The binder, a nanobody, covered a mostly helical surface of a DUF4286 family protein from Bergeyella cardium, where glutamines and charged residues lie beside a small nonpolar patch. All structures and binding outcomes were computational estimates, and none was measured.

Target sequence: MSILSLTFHCPEAVIKNWEKYFNQQLLQSIQGFKSVHQHIFSEIYSEMINEGKNYNLLLFFSTSSDRDDFLNSELLHLKDTIETIFSGEVMTFATLLNAISSSL

Starting nanobody: EVQLQASGGGLVQAGGSLRLSCAASRSLSDLLIMGWYRQAPGKQRELVASILIGGRIYYPDSVKGRFAISRDNAENTVYLQMNSLKPEDTAVYYCNTIDRDGDSFWGQGTQVTVSS

Here is the predicted structure of the unmutated complex.
Amino acid sequence: MSILSLTFHCPEAVIKNWEKYFNQQLLQSIQGFKSVHQHIFSEIYSEMINEGKNYNLLLFFSTSSDRDDFLNSELLHLKDTIETIFSGEVMTFATLLNAISSSL
Amino acid sequence: EVQLQASGGGLVQAGGSLRLSCAASRSLSDLLIMGWYRQAPGKQRELVASILIGGRIYYPDSVKGRFAISRDNAENTVYLQMNSLKPEDTAVYYCNTIDRDGDSFWGQGTQVTVSS
């Protein structure tokens, strides 16, 4: 099972608009990611948050080939979209995970 | 605050073409993203074309090379040219935009039916 972990850092000034974007657009877009058979979208909860909010999106793929195709297509478009809406203020980090064990 | 009016759907034979139109109630220069989505019965809504304010365009593989999105700023209208249509393209098509404030707006759907 191949997993893509996307972490979004939203400075305080953009949190309101980010939450509007994910509720109105991002959640809908995730449903249309055909190579993704499961997702988990979460707010990152930390007692040591200094400023802003962090969010995580886990995307689950059947094969690493499907994940690689996503990285070179849908992910690039998603990053372009976020860059356009937020003028580069939302930071996005991608981490590739290969499951060693899962009960999902 | 942004009204979108989609039109141009209909019944067409496989291999045929249709052109969808999406008229916006505001200048396209005030809209960050325009997109076309489709939803077939029992399926999730999916993106089929997107154009960003800077002109960058995206198509998923399922329609790349057959569909073309374009815009006419003078008419405040975005188009979807659909060529080489297949029965699998049968769906309700929706246009969508995200404005400068980050608000998302959807047009009413227009039915496209492709017969074999």

Numbering runs sequentially along each chain, without an antibody scheme. Initially, the binder's CDR1 loop met the target's Thr81 and Ile85, CDR2 met His77 and Asp80, and CDR3 met Lys20, Tyr21, Gln24, Gln25 and Ile85. The framework reached Gln25, Gln28, Gln31 and Lys34. Each round made replacements in the parent, the best design up to that point.

## Round 1

The Leu52Ser/Asp101Gln/Ser104His mutant was predicted to bind far less avidly than the parent. No reliable pose emerged. The parent's Leu52 had rested against the target's Asp80, the Asp101 backbone had hydrogen-bonded to target Lys20, and Ser104 to target Gln24 and Gln25. The replacements' effects could not be separated.

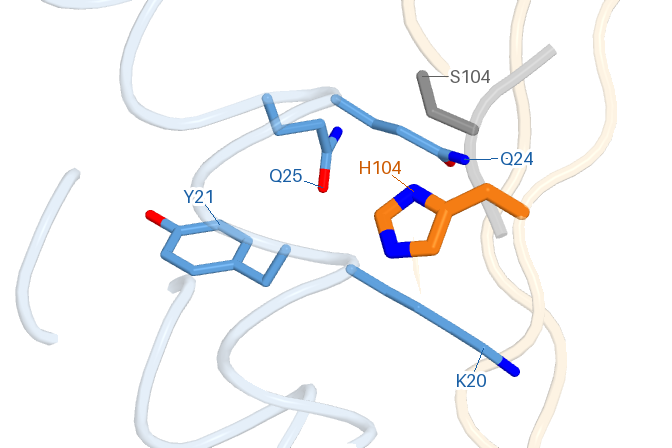
Ser104His beside target Lys20, Tyr21, Gln24 and Gln25, with the old side chain gray, the new one orange and target residues blue. Dashes in these pictures mark polar contacts in a single prediction; the text counts only contacts that most of the models share.

## Round 2

For predicted binding, Asp101Asn was essentially inconsequential, and the parent was kept. This CDR3 residue retained its backbone hydrogen bond to the target's Lys20, suggesting that its negative charge was dispensable.

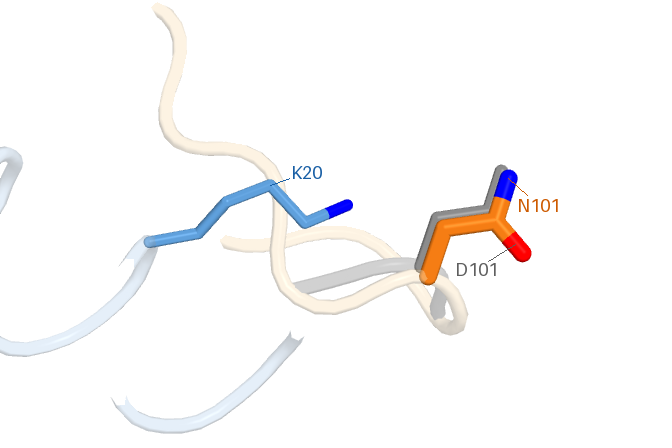
Asp101Asn beside target Lys20.

## Round 3

It seemed from the predictions that the Ser104Gly variant bound less strongly than the parent. Glycine preserved the backbone hydrogen bond to the target's Gln24 but lost the packing against it and the hydrogen bond to Gln25. The binder's Asp103 also stopped packing against target Lys20. Serine's small hydroxyl side chain probably suited these glutamines.

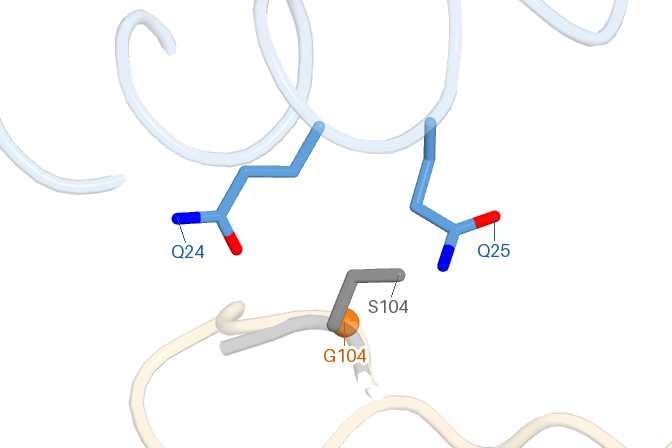
Ser104Gly beside target Gln24 and Gln25.

## Round 4

Leu32Thr/Ile33Ser/Ser104Asn appeared highly detrimental to predicted binding. The variant could not be placed with confidence. In the parent's CDR1, Leu32 had grazed the target's Thr84 and Ile85, and Ile33 had lain against Thr81 and Ile85. Smaller polar residues may have covered this patch poorly, although position 104 also changed.

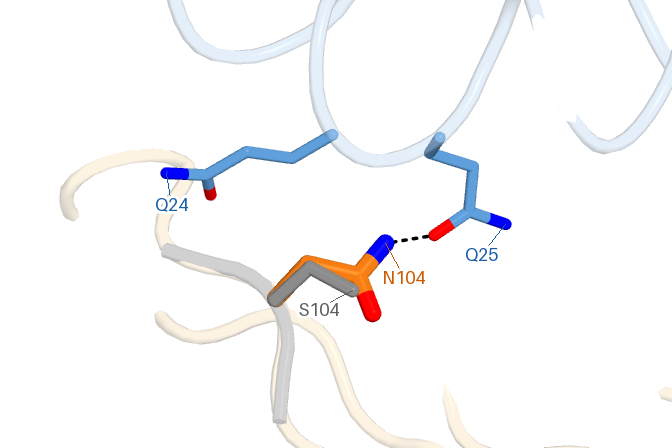
Ser104Asn beside target Gln24 and Gln25.

## Round 5

The Leu32Thr/Arg56Tyr/Tyr58His variant, set against the parent, was a much weaker binder in the calculations. Its pose was uncertain. Tyrosine could not reproduce the salt bridge from the binder's Arg56 to the target's Asp80, and histidine offered a smaller ring where Tyr58 had met target His77. Any of the replacements could have contributed.

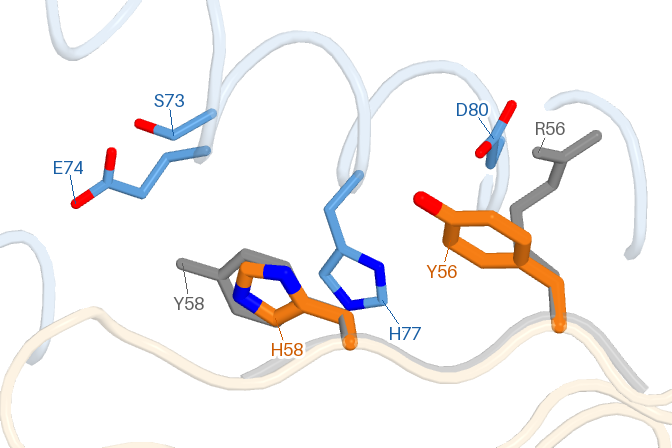
Tyr58His and Arg56Tyr overlaid on the parent's pose, with target Ser73, Glu74, His77 and Asp80.

## Round 6

The Ile33Leu/Leu52Tyr/Arg56Glu mutant was expected to bind far less avidly than the parent. No dependable pose was found. Glutamate at binder position 56 would face the target's Asp80 with a like charge, a plausible cause that could not be disentangled from the reshaped side chains at 33 and 52.

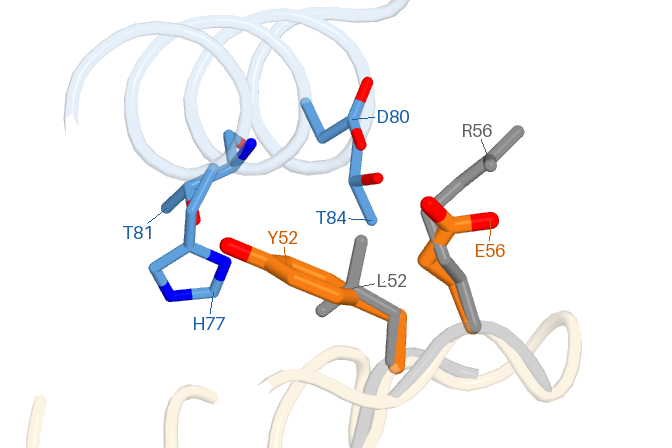
Leu52Tyr and Arg56Glu overlaid on the parent's pose, with target His77, Asp80, Thr81 and Thr84.

## Round 7

For modelled binding, Asp101Ser/Gly102Asn/Asp103Tyr was very harmful. The complex remained unresolved. These CDR3 replacements removed the Asp103 salt bridge to the target's Lys20 and added bulk where Gly102 had brushed target Lys20 and Gln24. Either might have mattered, as might serine at 101.

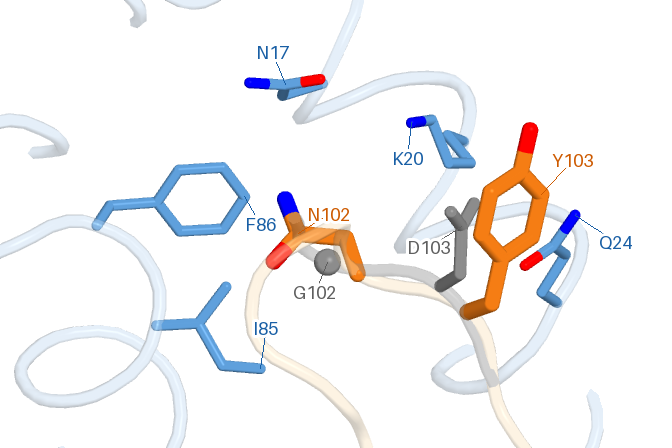
Gly102Asn and Asp103Tyr beside target Asn17, Lys20, Gln24, Ile85 and Phe86.

## Round 8

The Leu52Gly variant seemed, by prediction, to bind far less strongly than the parent. This replacement alone left no credible pose. Glycine removed the side chain that had leaned on the target's Asp80, probably leaving a gap and loosening CDR2.

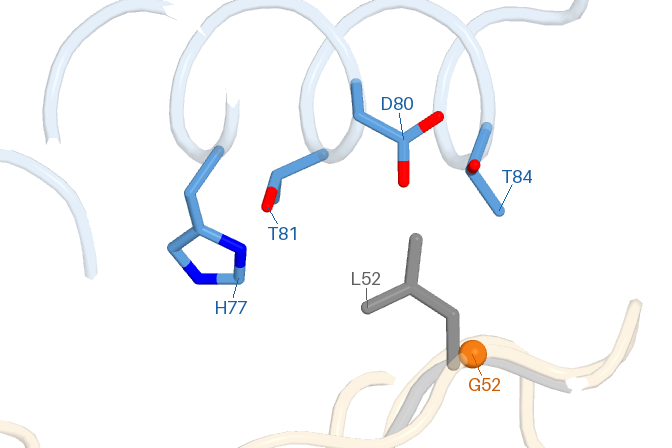
Leu52Gly beside target His77, Asp80, Thr81 and Thr84.

## Round 9

Ile98Glu appeared severely detrimental to computed binding. No pose was well supported. The binder's Ile98, in CDR3, had nestled against the target's Tyr21, Gln25 and Ile85, where burying a carboxylate without a compensating charge would likely be costly.

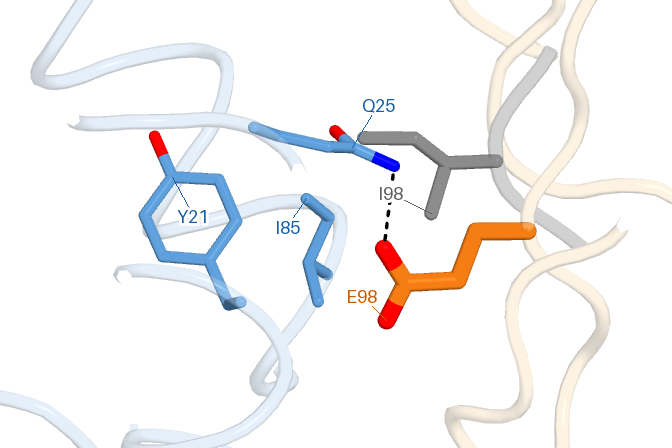
Ile98Glu beside target Tyr21, Gln25 and Ile85.

## Round 10

Relative to the parent, the Tyr58Asp variant was predicted to be a much weaker binder. Its placement was unreliable. Aspartate lacked the ring that had rested on the target's His77, and its charge may have been repelled by target Glu74.

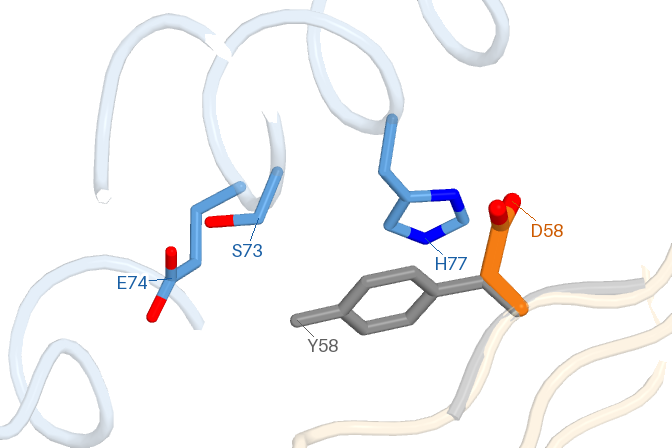
Tyr58Asp overlaid on the parent's pose, with target Ser73, Glu74 and His77.

## Round 11

The Leu52Phe mutant was predicted to bind more avidly than the parent, and it became the new parent. Whereas leucine had packed only against the target's Asp80, phenylalanine also reached His77, Thr81 and Thr84. The binder's Leu32 settled against target Thr84, and Ser50 gained a hydrogen bond to target His77. The broad ring probably filled this stretch of helix better. The similar tyrosine in round 6 had been tested only alongside other replacements, including a charge reversal.

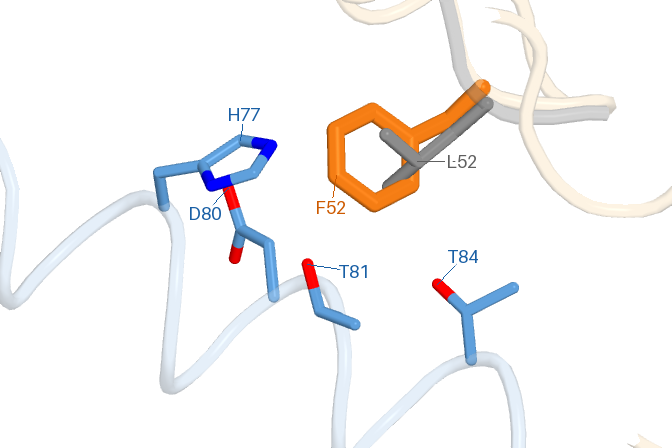
Leu52Phe beside target His77, Asp80, Thr81 and Thr84.

## Round 12

For predicted binding, Ser29Leu/Ile57Thr/Gly102Pro was beneficial, and all three replacements were carried forward. Binder positions 29 and 57 made no persistent target contact before or after. Gly102 had only skimmed the target's Lys20, Gln24 and Ile85, whereas proline packed against Asn17 and Ile85. The binder's Asp103 gained a hydrogen bond to target Gln24. Proline may have added nonpolar contact and stiffened CDR3, but its contribution was not isolated.

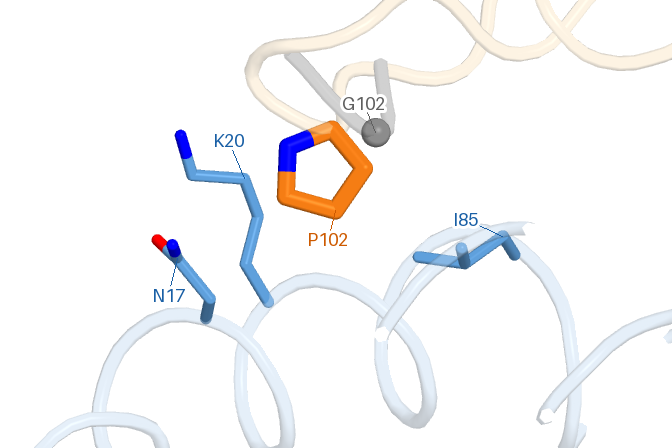
Gly102Pro beside target Asn17, Lys20 and Ile85.

## Round 13

It seemed from the model that the Gly54Ser variant bound about as strongly as the parent, which was retained. Neither residue at this CDR2 position touched the target consistently. The binder's Arg56 gained packing against target Asp80 without evident benefit.

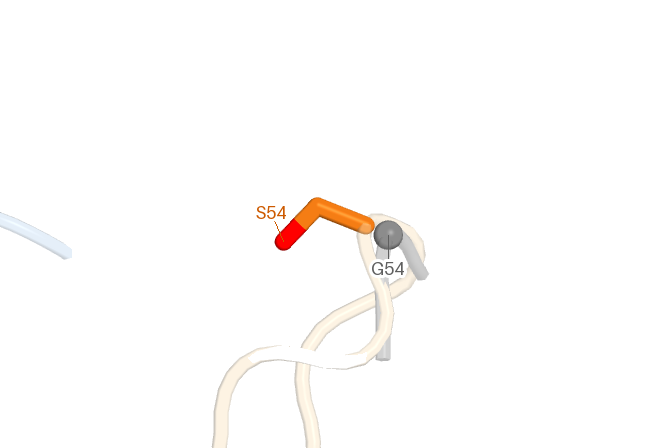
Gly54Ser, with no target residue near enough to be drawn.

## Round 14

Ser50Asn/Ile98Val/Ser104Asp appeared strongly detrimental to predicted binding. Asn50 kept the hydrogen bond to the target's His77 and added packing there. However, the shorter Val98 lost target Ile85, and Asp104 touched target Gln24 without serine's hydrogen bonds to Gln24 and Gln25. Elsewhere, packing shifted and the binder's Asn96 lost its hydrogen bond to Gln25. Together, the CDR3 losses probably outweighed the gains.

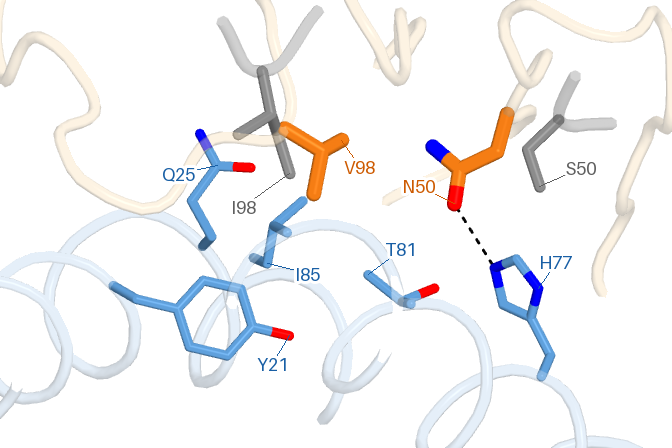
Ile98Val and Ser50Asn beside target Tyr21, Gln25, His77, Thr81 and Ile85.

## Round 15

The Phe52Asn/Asp101Gln/Pro102Tyr variant, set against the parent, was computed to be a far weaker binder. Tyr102 spread across the target's Asn17, Lys20, Ile85 and Phe86 and hydrogen-bonded to the Ile85 backbone, while the Gln101 backbone bonded to Lys20. Asn52, however, retained only target Thr84. The binder's Ser50 lost its bond to target His77, and Ile98 traded target Ile85 for Tyr21. Losing the phenylalanine ring was a plausible but unproven cause.

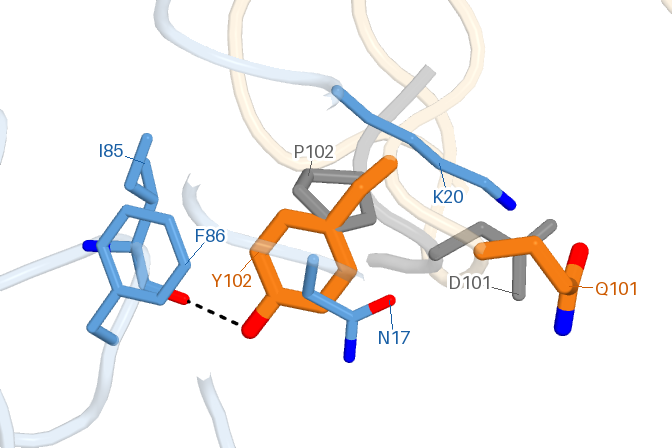
Pro102Tyr and Asp101Gln beside target Asn17, Lys20, Ile85 and Phe86.

## Round 16

The Leu32Tyr/Ser50Arg/Arg56Lys mutant was expected to bind far less avidly than the parent. No trustworthy pose was obtained. Larger side chains may have crowded the binder's contacts from position 32 to target Ile85 and from 50 to target His77. Lysine kept the charge at 56 but may have bridged to target Asp80 less well.

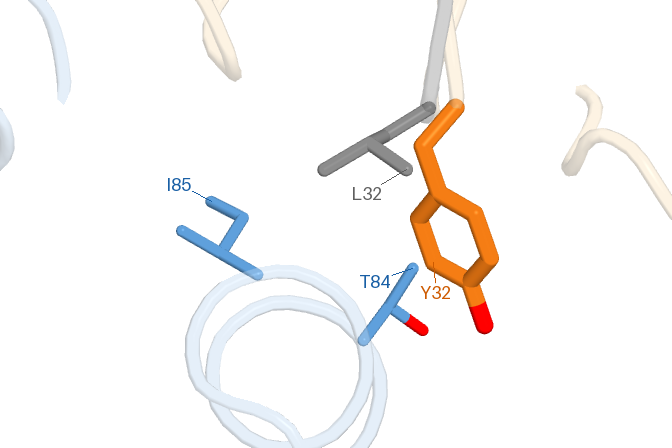
Leu32Tyr overlaid on the parent's pose, with target Thr84 and Ile85.

## What the predictions favored

The best design came from round 12 and carried Ser29Leu/Leu52Phe/Ile57Thr/Gly102Pro. Its interface was confidently modelled, and its predicted binding was far stronger than that of the starting nanobody.

Final sequence: EVQLQASGGGLVQAGGSLRLSCAASRSLLDLLIMGWYRQAPGKQRELVASIFIGGRTYYPDSVKGRFAISRDNAENTVYLQMNSLKPEDTAVYYCNTIDRDPDSFWGQGTQVTVSS

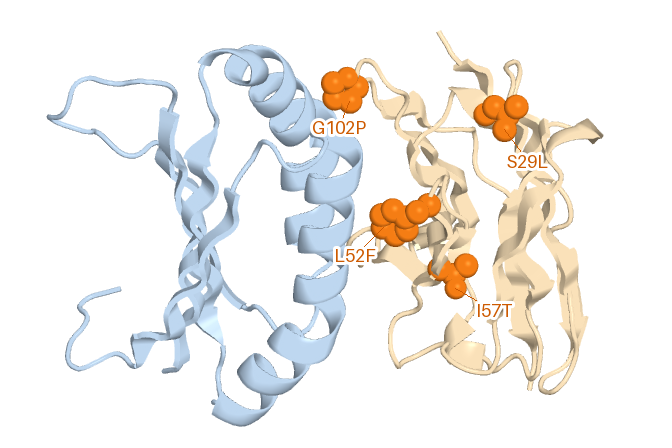
The final complex, with the target pale blue, the binder pale orange and side chains that differ from the start as orange spheres.

Single replacements gave the clearest guidance. The predictions favored a large nonpolar ring at binder position 52 against the target's His77, Asp80, Thr81 and Thr84, and another aromatic residue at 58 against Ser73 and His77. They also favored isoleucine at 98 against target Gln25 and Ile85, and serine at 104 to hydrogen-bond with Gln24 and Gln25.

Combined replacements more tentatively supported the binder's Leu32, Ile33 and Pro102 around target Ile85, and Ser50 beside target His77. The same held for opposite charges, with the binder's Arg56 facing Asp80 and its Asp103 facing Lys20. Framework contacts went untested, while position 54 tolerated serine and 101 asparagine. The predictions argued against stripping the side chain from 52 or 104, placing an acid at 58 or 98, and probably against a negative charge opposite the target's Asp80.